The target was a helix-turn-helix protein from Eubacteriales.

Target sequence: MNMNDILRNKRKALNLTQEQVASYLGITAPAVNKWEKGLSCPDITLLPALARLLKTDPNTLLCFEENLSDQEIGVFLNEVSTAIKSDSFQRGFFLAMEQIREYPRCGKLKHSLALVLEGGLLTANLTEDECQKFTLQIDRL

Starting nanobody, numbered sequentially along its chain: EVQLVESGGGLVQTGDSLRLSCAASGSTDGIDAVAWFRQAPGKQRELVARVVLDIWAEYADFAKVRFTISRDTAKQTVYLQMSSLRPEDTAVYYCAVLRDRKYYWGQGTQVTVSS

Backbone model:
Amino acid sequence: MNMNDILRNKRKALNLTQEQVASYLGITAPAVNKWEKGLSCPDITLLPALARLLKTDPNTLLCFEENLSDQEIGVFLNEVSTAIKSDSFQRGFFLAMEQIREYPRCGKLKHSLALVLEGGLLTANLTEDECQKFTLQIDRL
Amino acid sequence: EVQLVESGGGLVQTGDSLRLSCAASGSTDGIDAVAWFRQAPGKQRELVARVVLDIWAEYADFAKVRFTISRDTAKQTVYLQMSSLRPEDTAVYYCAVLRDRKYYWGQGTQVTVSS
Repeated sequence: MNMNDILRNKRKALNLTQEQVASYLGITAPAVNKWEKGLSCPDITLLPALARLLKTDPNTLLCFEENLSDQEIGVFLNEVSTAIKSDSFQRGFFLAMEQIREYPRCGKLKHSLALVLEGGLLTANLTEDECQKFTLQIDRL
Repeated sequence: EVQLVESGGGLVQTGDSLRLSCAASGSTDGIDAVAWFRQAPGKQRELVARVVLDIWAEYADFAKVRFTISRDTAKQTVYLQMSSLRPEDTAVYYCAVLRDRKYYWGQGTQVTVSS
């Protein structure tokens, strides 16, 4: 999804007009329209105010993705798997959540960690309540 | 649905190598993981090796040095290369794939390692 699509979608989700966005930022409505058509980009100095208005953050507006290499993801998966085997499922789960918090826009990391945790959950000595609780948290990934 | 057919099993001698194959057919797009399991008589089924998203592999301790799992996505085939086989490796070997959070299993192939 490109910046122009994100801007349009976020604006419409908040029921704001292009004129209202322009007024808030101190610019013209045609400028906002050009942004949403992909004909120009917002000045970088406007991004903090624009993100605030649209109830998002500058990284989302810039389409910033945290791309980890397959090798880097593999290292993280090994760490979680090792923690499950040598310590506990709970320790591995906590470590996985920390890794996701550090790279929240890396979908491949989240997806692969979910698969590793599901495998670990099958071998863990957890109560039925604990198992169901963790399953729900993993499914949210 | 995914259908899996294992092949390559048989009777071999201690120290031999053997390559198991698992042909996947049907709806093979979106496979998240591929794996080999084995079950010896009177024992529970155990993981041999698994590949997650083609980026990470996990091996049981007995397999870490001697076995290699791989996948050819163009042929939709999963392999298990086994070397330095021992009598304790005698088991039925099952191929499995994970798609849409559901495991699909093959019927298994017998591997017998004689002294």

Every structure and outcome described here was predicted, and none rests on a binding measurement.

The first variant combined I55V, Y59H and R101Y. In the binder's CDR2, I55 lay against target D70, I73 and K108, and Y59 grazed target K85; in CDR3, R101 formed salt bridges with target E118 and D139. The combination was expected to reduce affinity, so the starting sequence remained the working design. No reliable binding arrangement emerged. Losing the arginine's charge was a plausible cause, though the three effects could not be separated.

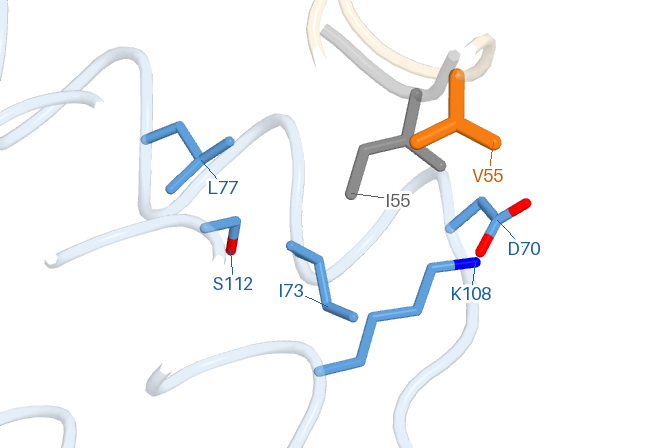
Binder I55V overlaid on the earlier pose near target D70, I73 and K108, with the old side chain gray, the new one orange and target residues blue. Each close-up shows one of several predicted models, with close polar atoms joined by dashes; only those that persist from model to model count as bonds in the text.

I55L was paired with Y103W. The binder's I55 touched target D70, I73 and K108, whereas Y103 in CDR3 had no steady partner. These substitutions were expected to help, and both entered the working design. L55 made only glancing contacts, but W103 reached target L122, and hydrogen bonds appeared from binder R50 to the target's V116 backbone and from binder E58 to target S81. The larger ring may have contributed by covering nonpolar surface.

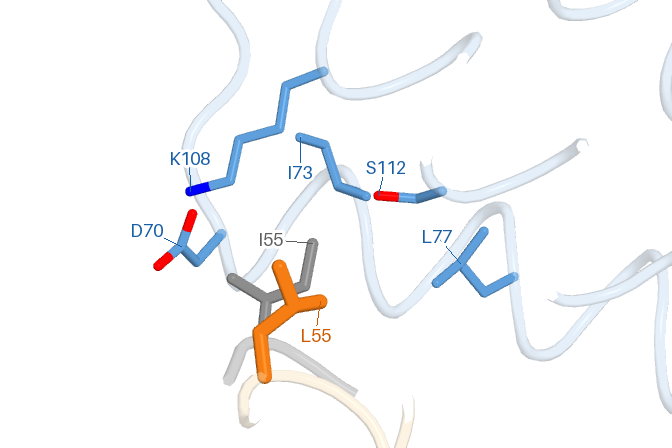
Binder I55L among target D70, I73, L77, K108 and S112.

R50K and R101I replaced two binder arginines. R50 in CDR2 bonded to the target's V116 backbone and touched G119, while R101 rested on target E118 and paired with D139. A large loss of affinity was expected, and the variant was dropped. It could not be placed on the target with confidence. Lysine keeps the charge but lacks arginine's broad hydrogen-bonding group, and isoleucine cannot form a salt bridge, so either might have been responsible.

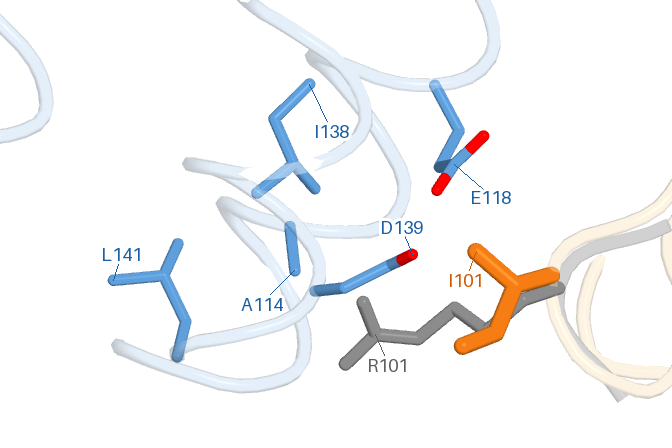
Binder R101I overlaid on the earlier pose near target E118, I138 and D139.

The next variant carried D32V, L53I and L55P. Binder D32 in CDR1 touched target L115, L53 in CDR2 lay on target H111, S112 and L115, and L55 skimmed the area around target I73. Together they were expected to hurt badly and were discarded. No dependable complex was obtained. Proline restricts the backbone and removes an amide hydrogen, so it may have distorted CDR2, although the other substitutions could also have mattered.

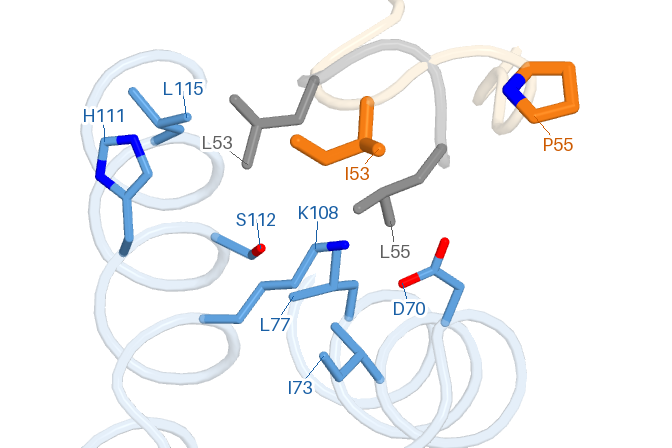
Binder L53I and L55P overlaid on the earlier pose near target I73, K108, H111 and L115.

A33L was tried alone, at a CDR1 position where the binder's alanine had no lasting target contact. It was expected to enhance affinity and was kept. L33 reached target L115, probably adding hydrophobic contact across a gap too wide for a methyl group. Binder D32 also gained a hydrogen bond to target H111, while binder V52 and L55 settled against target S112 and D70, respectively.

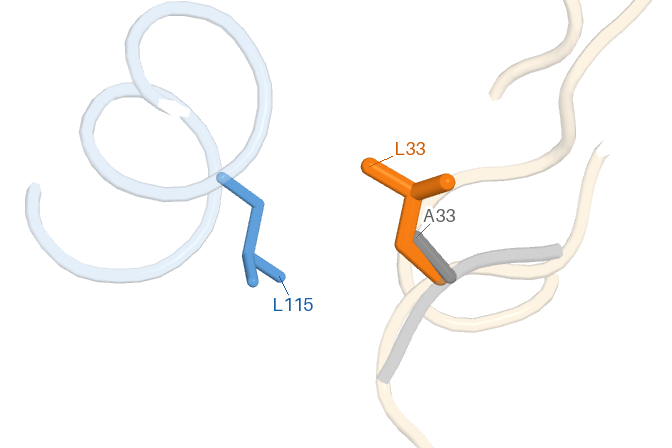
Binder A33L beside target L115.

D29S altered another binder CDR1 residue without a steady partner. No appreciable change in affinity was expected, and D29 stayed. Serine likewise made no regular contact, suggesting that this position lay outside the binding surface.

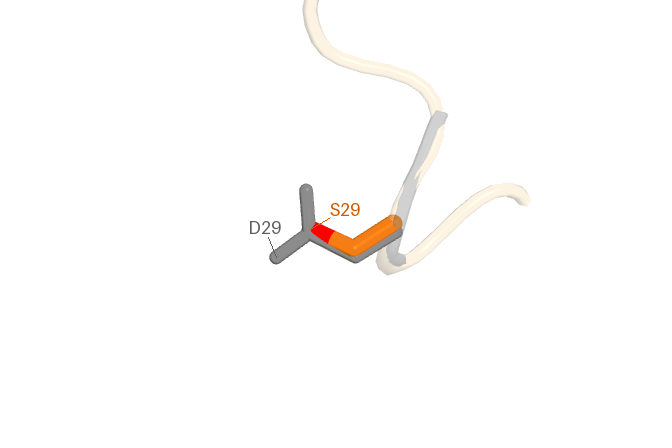
Binder D29S, with no target residue near enough to draw.

L53D and W56F both fell in CDR2. Binder L53 contacted target H111, S112 and L115; W56 spanned target G74, L77, N78, S81 and V116 and hydrogen-bonded to N78. The pair was expected to reduce affinity sharply and was set aside. The prediction gave no trustworthy arrangement. Burying a charge beside target L115 seemed a likely cost, perhaps compounded by the smaller ring at binder position 56.

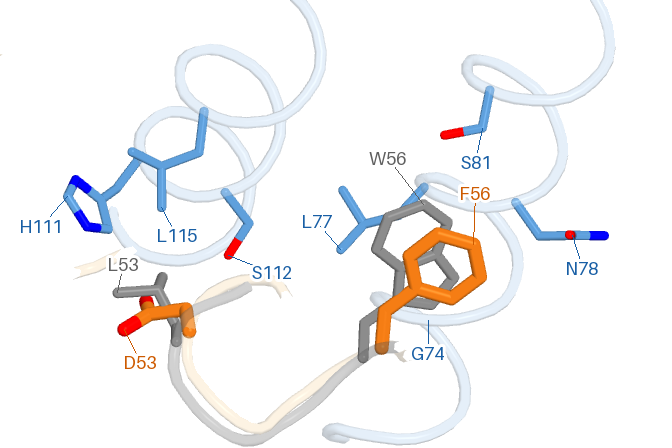
Binder W56F and L53D with target L77, N78, H111 and L115.

L33Q, L55M and R101Y changed all three binder loops. L33 had touched target L115, L55 had met target D70 and K108, and R101 had contacted target I138 while forming salt bridges with E118 and D139. This variant was expected to hurt greatly, leaving the working design as it was. Its placement was uncertain, but it again linked removal of R101 with a poorer result, consistent with the acidic target patch favoring a positive charge.

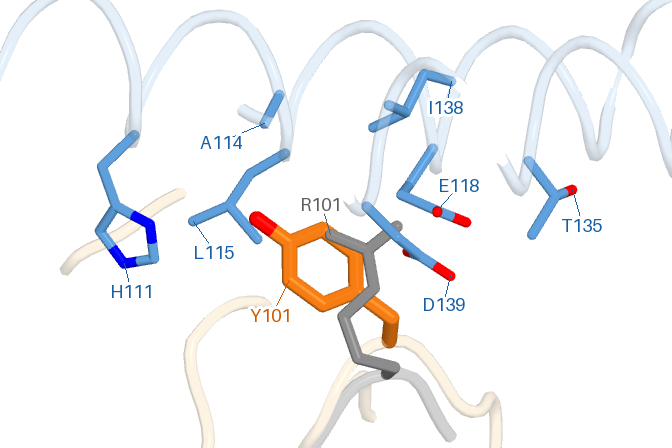
Binder R101Y near target E118, I138 and D139.

L53F and L98Y exchanged two binder leucines for aromatic residues. L53 sat against target H111, S112 and L115, and L98 in CDR3 against target E118. Expected affinity stayed about level, and neither was retained. F53 kept the same partners, while Y98 added contact with target L115 and a hydrogen bond to E118. However, binder D32 lost its hold on target H111 and L115, and binder R101 no longer rested on target E118, so gains and losses may have cancelled.

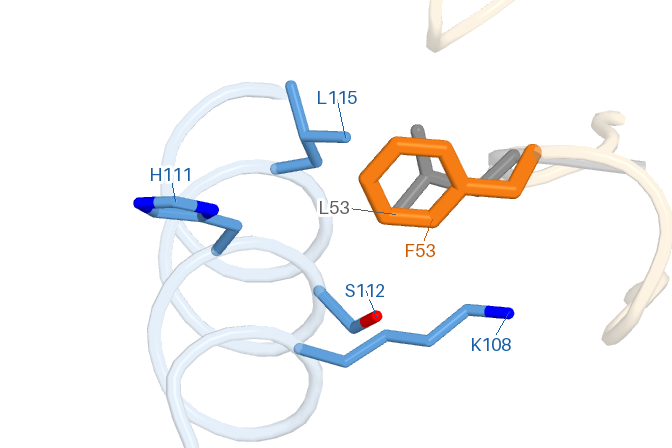
Binder L53F with target K108, H111, S112 and L115.

Another variant joined L33E, L55I and W56F. Binder L33 touched target L115, L55 touched target D70 and K108, and W56 covered the patch around target N78. The set was expected neither to help nor to hurt appreciably and was not adopted. E33 only brushed target L115 and G119, I55 met target D70 and I73, and F56 kept most of tryptophan's partners but lost target G74 and the N78 hydrogen bond. Tolerance of phenylalanine here made L53D the likelier cause of the earlier loss with W56F.

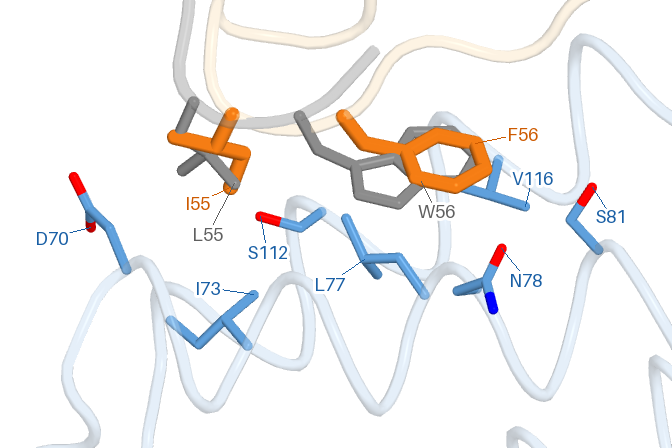
Binder W56F and L55I with target D70, I73, L77, N78 and V116.

L98A and D100G shortened two side chains in the binder's CDR3, where L98 leaned on target E118 and D100 had no stable contact. They were expected to enhance affinity greatly, and this became the working design. A98 just reached target L115, and G100 grazed target H111 and L115. Elsewhere, binder R101 gained target H111, L55 gained target I73, and framework F37 moved from target L122 to T123, while binder D32 and V52 left target L115. The new residues' light contacts did not explain the gain; less crowding, a freer backbone or less negative charge near an acidic surface might have.

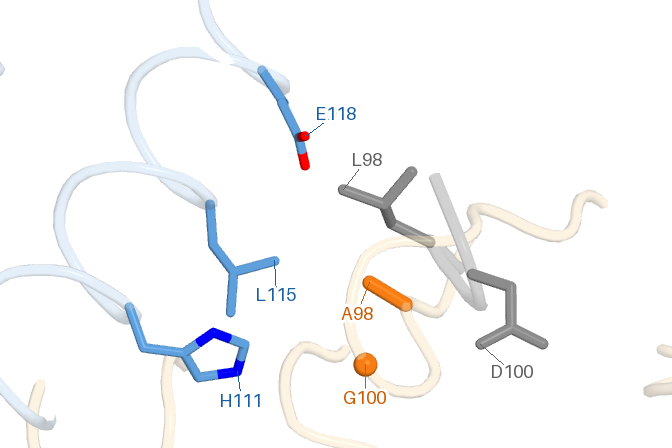
Binder L98A and D100G near target H111, L115 and E118.

R50I was combined with L53I. Binder R50 touched target V116 and bonded to its backbone, and L53 now lay on target K108, H111 and S112. Affinity was expected to fall steeply, so both were rejected. I50 made no steady contact, I53 lost target H111, and binder E58 lost its bond to target S81. Removing arginine's reach and hydrogen bonding probably mattered, though isoleucine's branching near the backbone might also have fitted poorly at position 53.

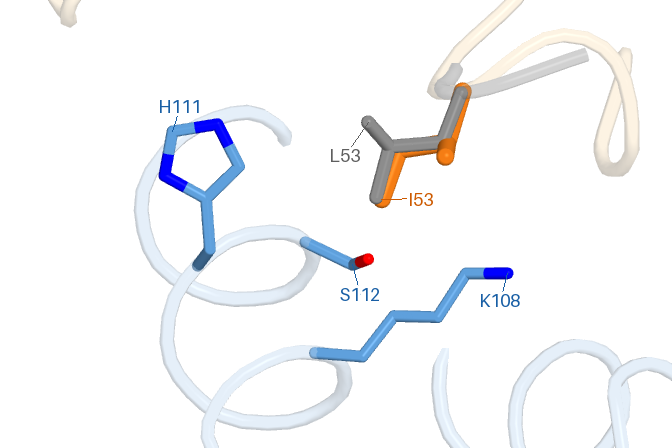
Binder L53I beside target K108, H111 and S112.

L33S and W103F came next. Binder L33 contacted target L115, while W103 lay across target E118, G119 and L122 and hydrogen-bonded to E118. Expected to hurt considerably, the pair was not carried forward. S33 scarcely reached target L115, and F103 kept target E118 and L122 but lost G119 and the hydrogen bond. Since position 33 had tolerated glutamate in another combination, the smaller ring, lacking tryptophan's NH donor, was the stronger suspect.

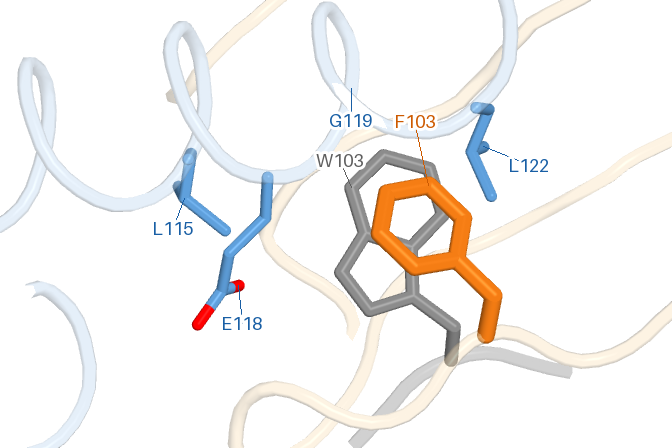
Binder W103F with target L115, E118, G119 and L122.

D32L and R50L put leucines at two charged binder positions. D32 had hydrogen-bonded to target H111, and R50 to the target's V116 backbone. The substitutions were expected to reduce affinity severely and were abandoned. No convincing complex was predicted. A leucine side chain can supply neither bond, which suggested that nonpolar bulk was a poor replacement at one or both sites.

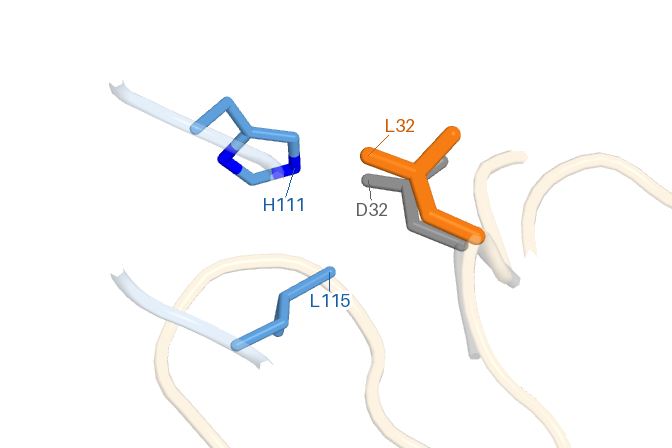
Binder D32L overlaid on the earlier pose near target H111 and L115.

L55I was then tested by itself, with binder L55 resting on target D70, I73 and K108. It was expected to make little difference, and the working design kept leucine. Isoleucine touched the same three residues, so this site apparently accepted either shape.

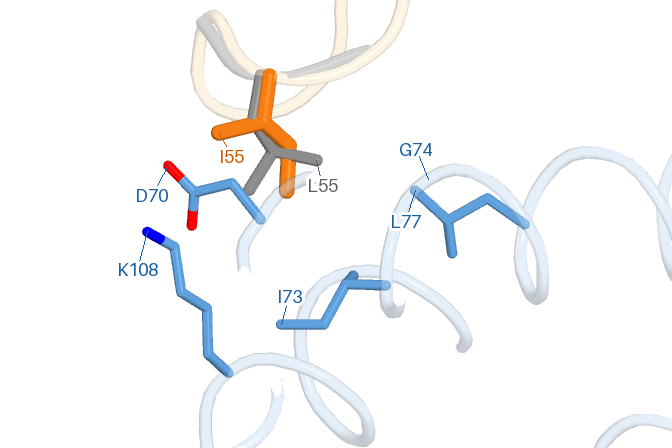
Binder L55I near target D70, I73 and K108.

A98P and W103M altered the binder's CDR3, where A98 lightly touched target L115 and W103 engaged target E118, G119 and L122. A large reduction in affinity was expected, and neither was kept. The binder shifted on the target: P98 met target G119 and L122, M103 retained only L122, and binder R50 lost target V116 altogether. Proline may have reshaped the loop, while methionine offered neither tryptophan's flat face nor its hydrogen bond.

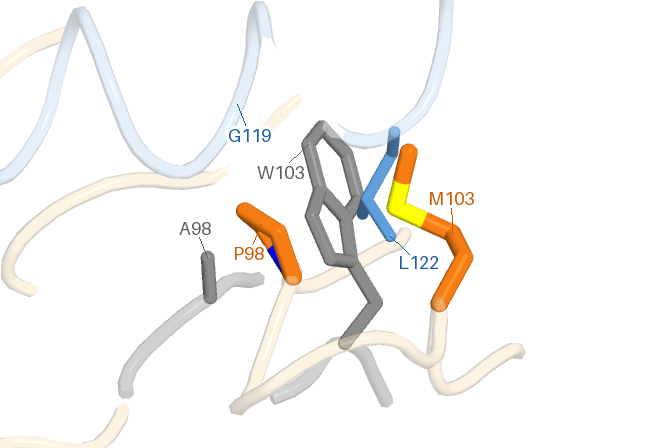
Binder W103M and A98P near target G119 and L122, with the old binder overlaid on the new pose.

L55I, E58D and R99I were made together. Binder L55 touched target D70, I73 and K108; E58 in CDR2 bonded to target S81 and formed a salt bridge with K85; R99 in CDR3 had no regular partner. The variant was expected to help and became the working design. I55 contacted target D70 and I73, D58 preserved both polar interactions, and I99 made no steady contact. The backbone of binder Y59 gained a hydrogen bond to target K85, perhaps because the shorter aspartate drew the chains closer. As L55I alone had been neutral, the benefit probably involved E58D, R99I or both.

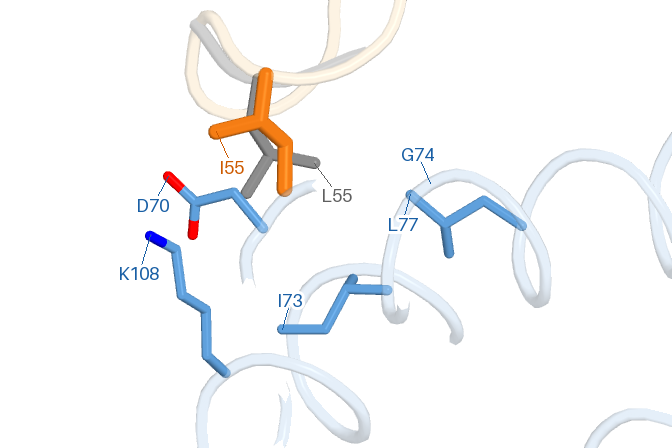
Binder L55I among target D70, I73, G74, L77 and K108.

This variant was the best overall, with a confidently predicted interface and an expected affinity far above that of the start. It carried A33L, E58D, L98A, R99I, D100G and Y103W, with position 55 back at its original isoleucine.

Final sequence: EVQLVESGGGLVQTGDSLRLSCAASGSTDGIDLVAWFRQAPGKQRELVARVVLDIWADYADFAKVRFTISRDTAKQTVYLQMSSLRPEDTAVYYCAVAIGRKWYWGQGTQVTVSS

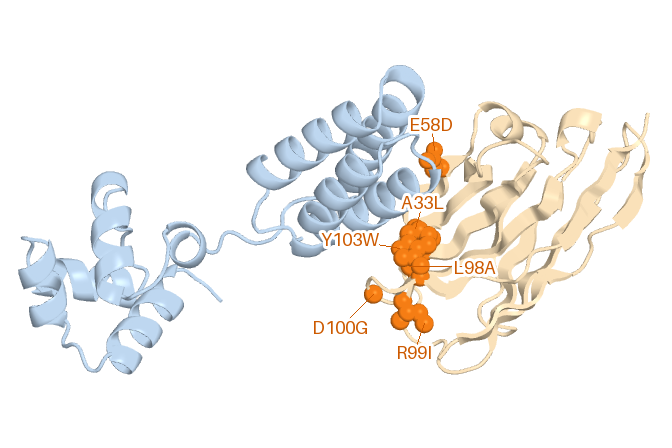
The final complex, with the target pale blue, the binder pale orange and side chains that differ from the start as orange spheres.

For this target, the predictions favored a hydrophobic CDR2 surface bordered by polar anchors. Binder V52, leucine or phenylalanine at 53, leucine or isoleucine at 55 and an aromatic ring at 56 covered the region around target I73, L77, S112 and V116. Beside them, binder R50 bonded to the target's V116 backbone, and an acidic residue at 58 engaged target S81 and K85. In CDR1, D32 bonded to target H111, and leucine at 33 suited target L115 better than alanine did.

In CDR3, the predictions favored arginine at 101 facing the acidic patch around target E118, tryptophan at 103 across target E118, G119 and L122, and small residues at 98 and 100, tested only as a pair. They argued against replacing binder R50, R101 or W103, and against leucine at 32, aspartate or isoleucine at 53 and proline at 55 or 98. All these cautions came from combined substitutions, so the best supported were the recurring ones: keeping the two arginines and the CDR3 tryptophan.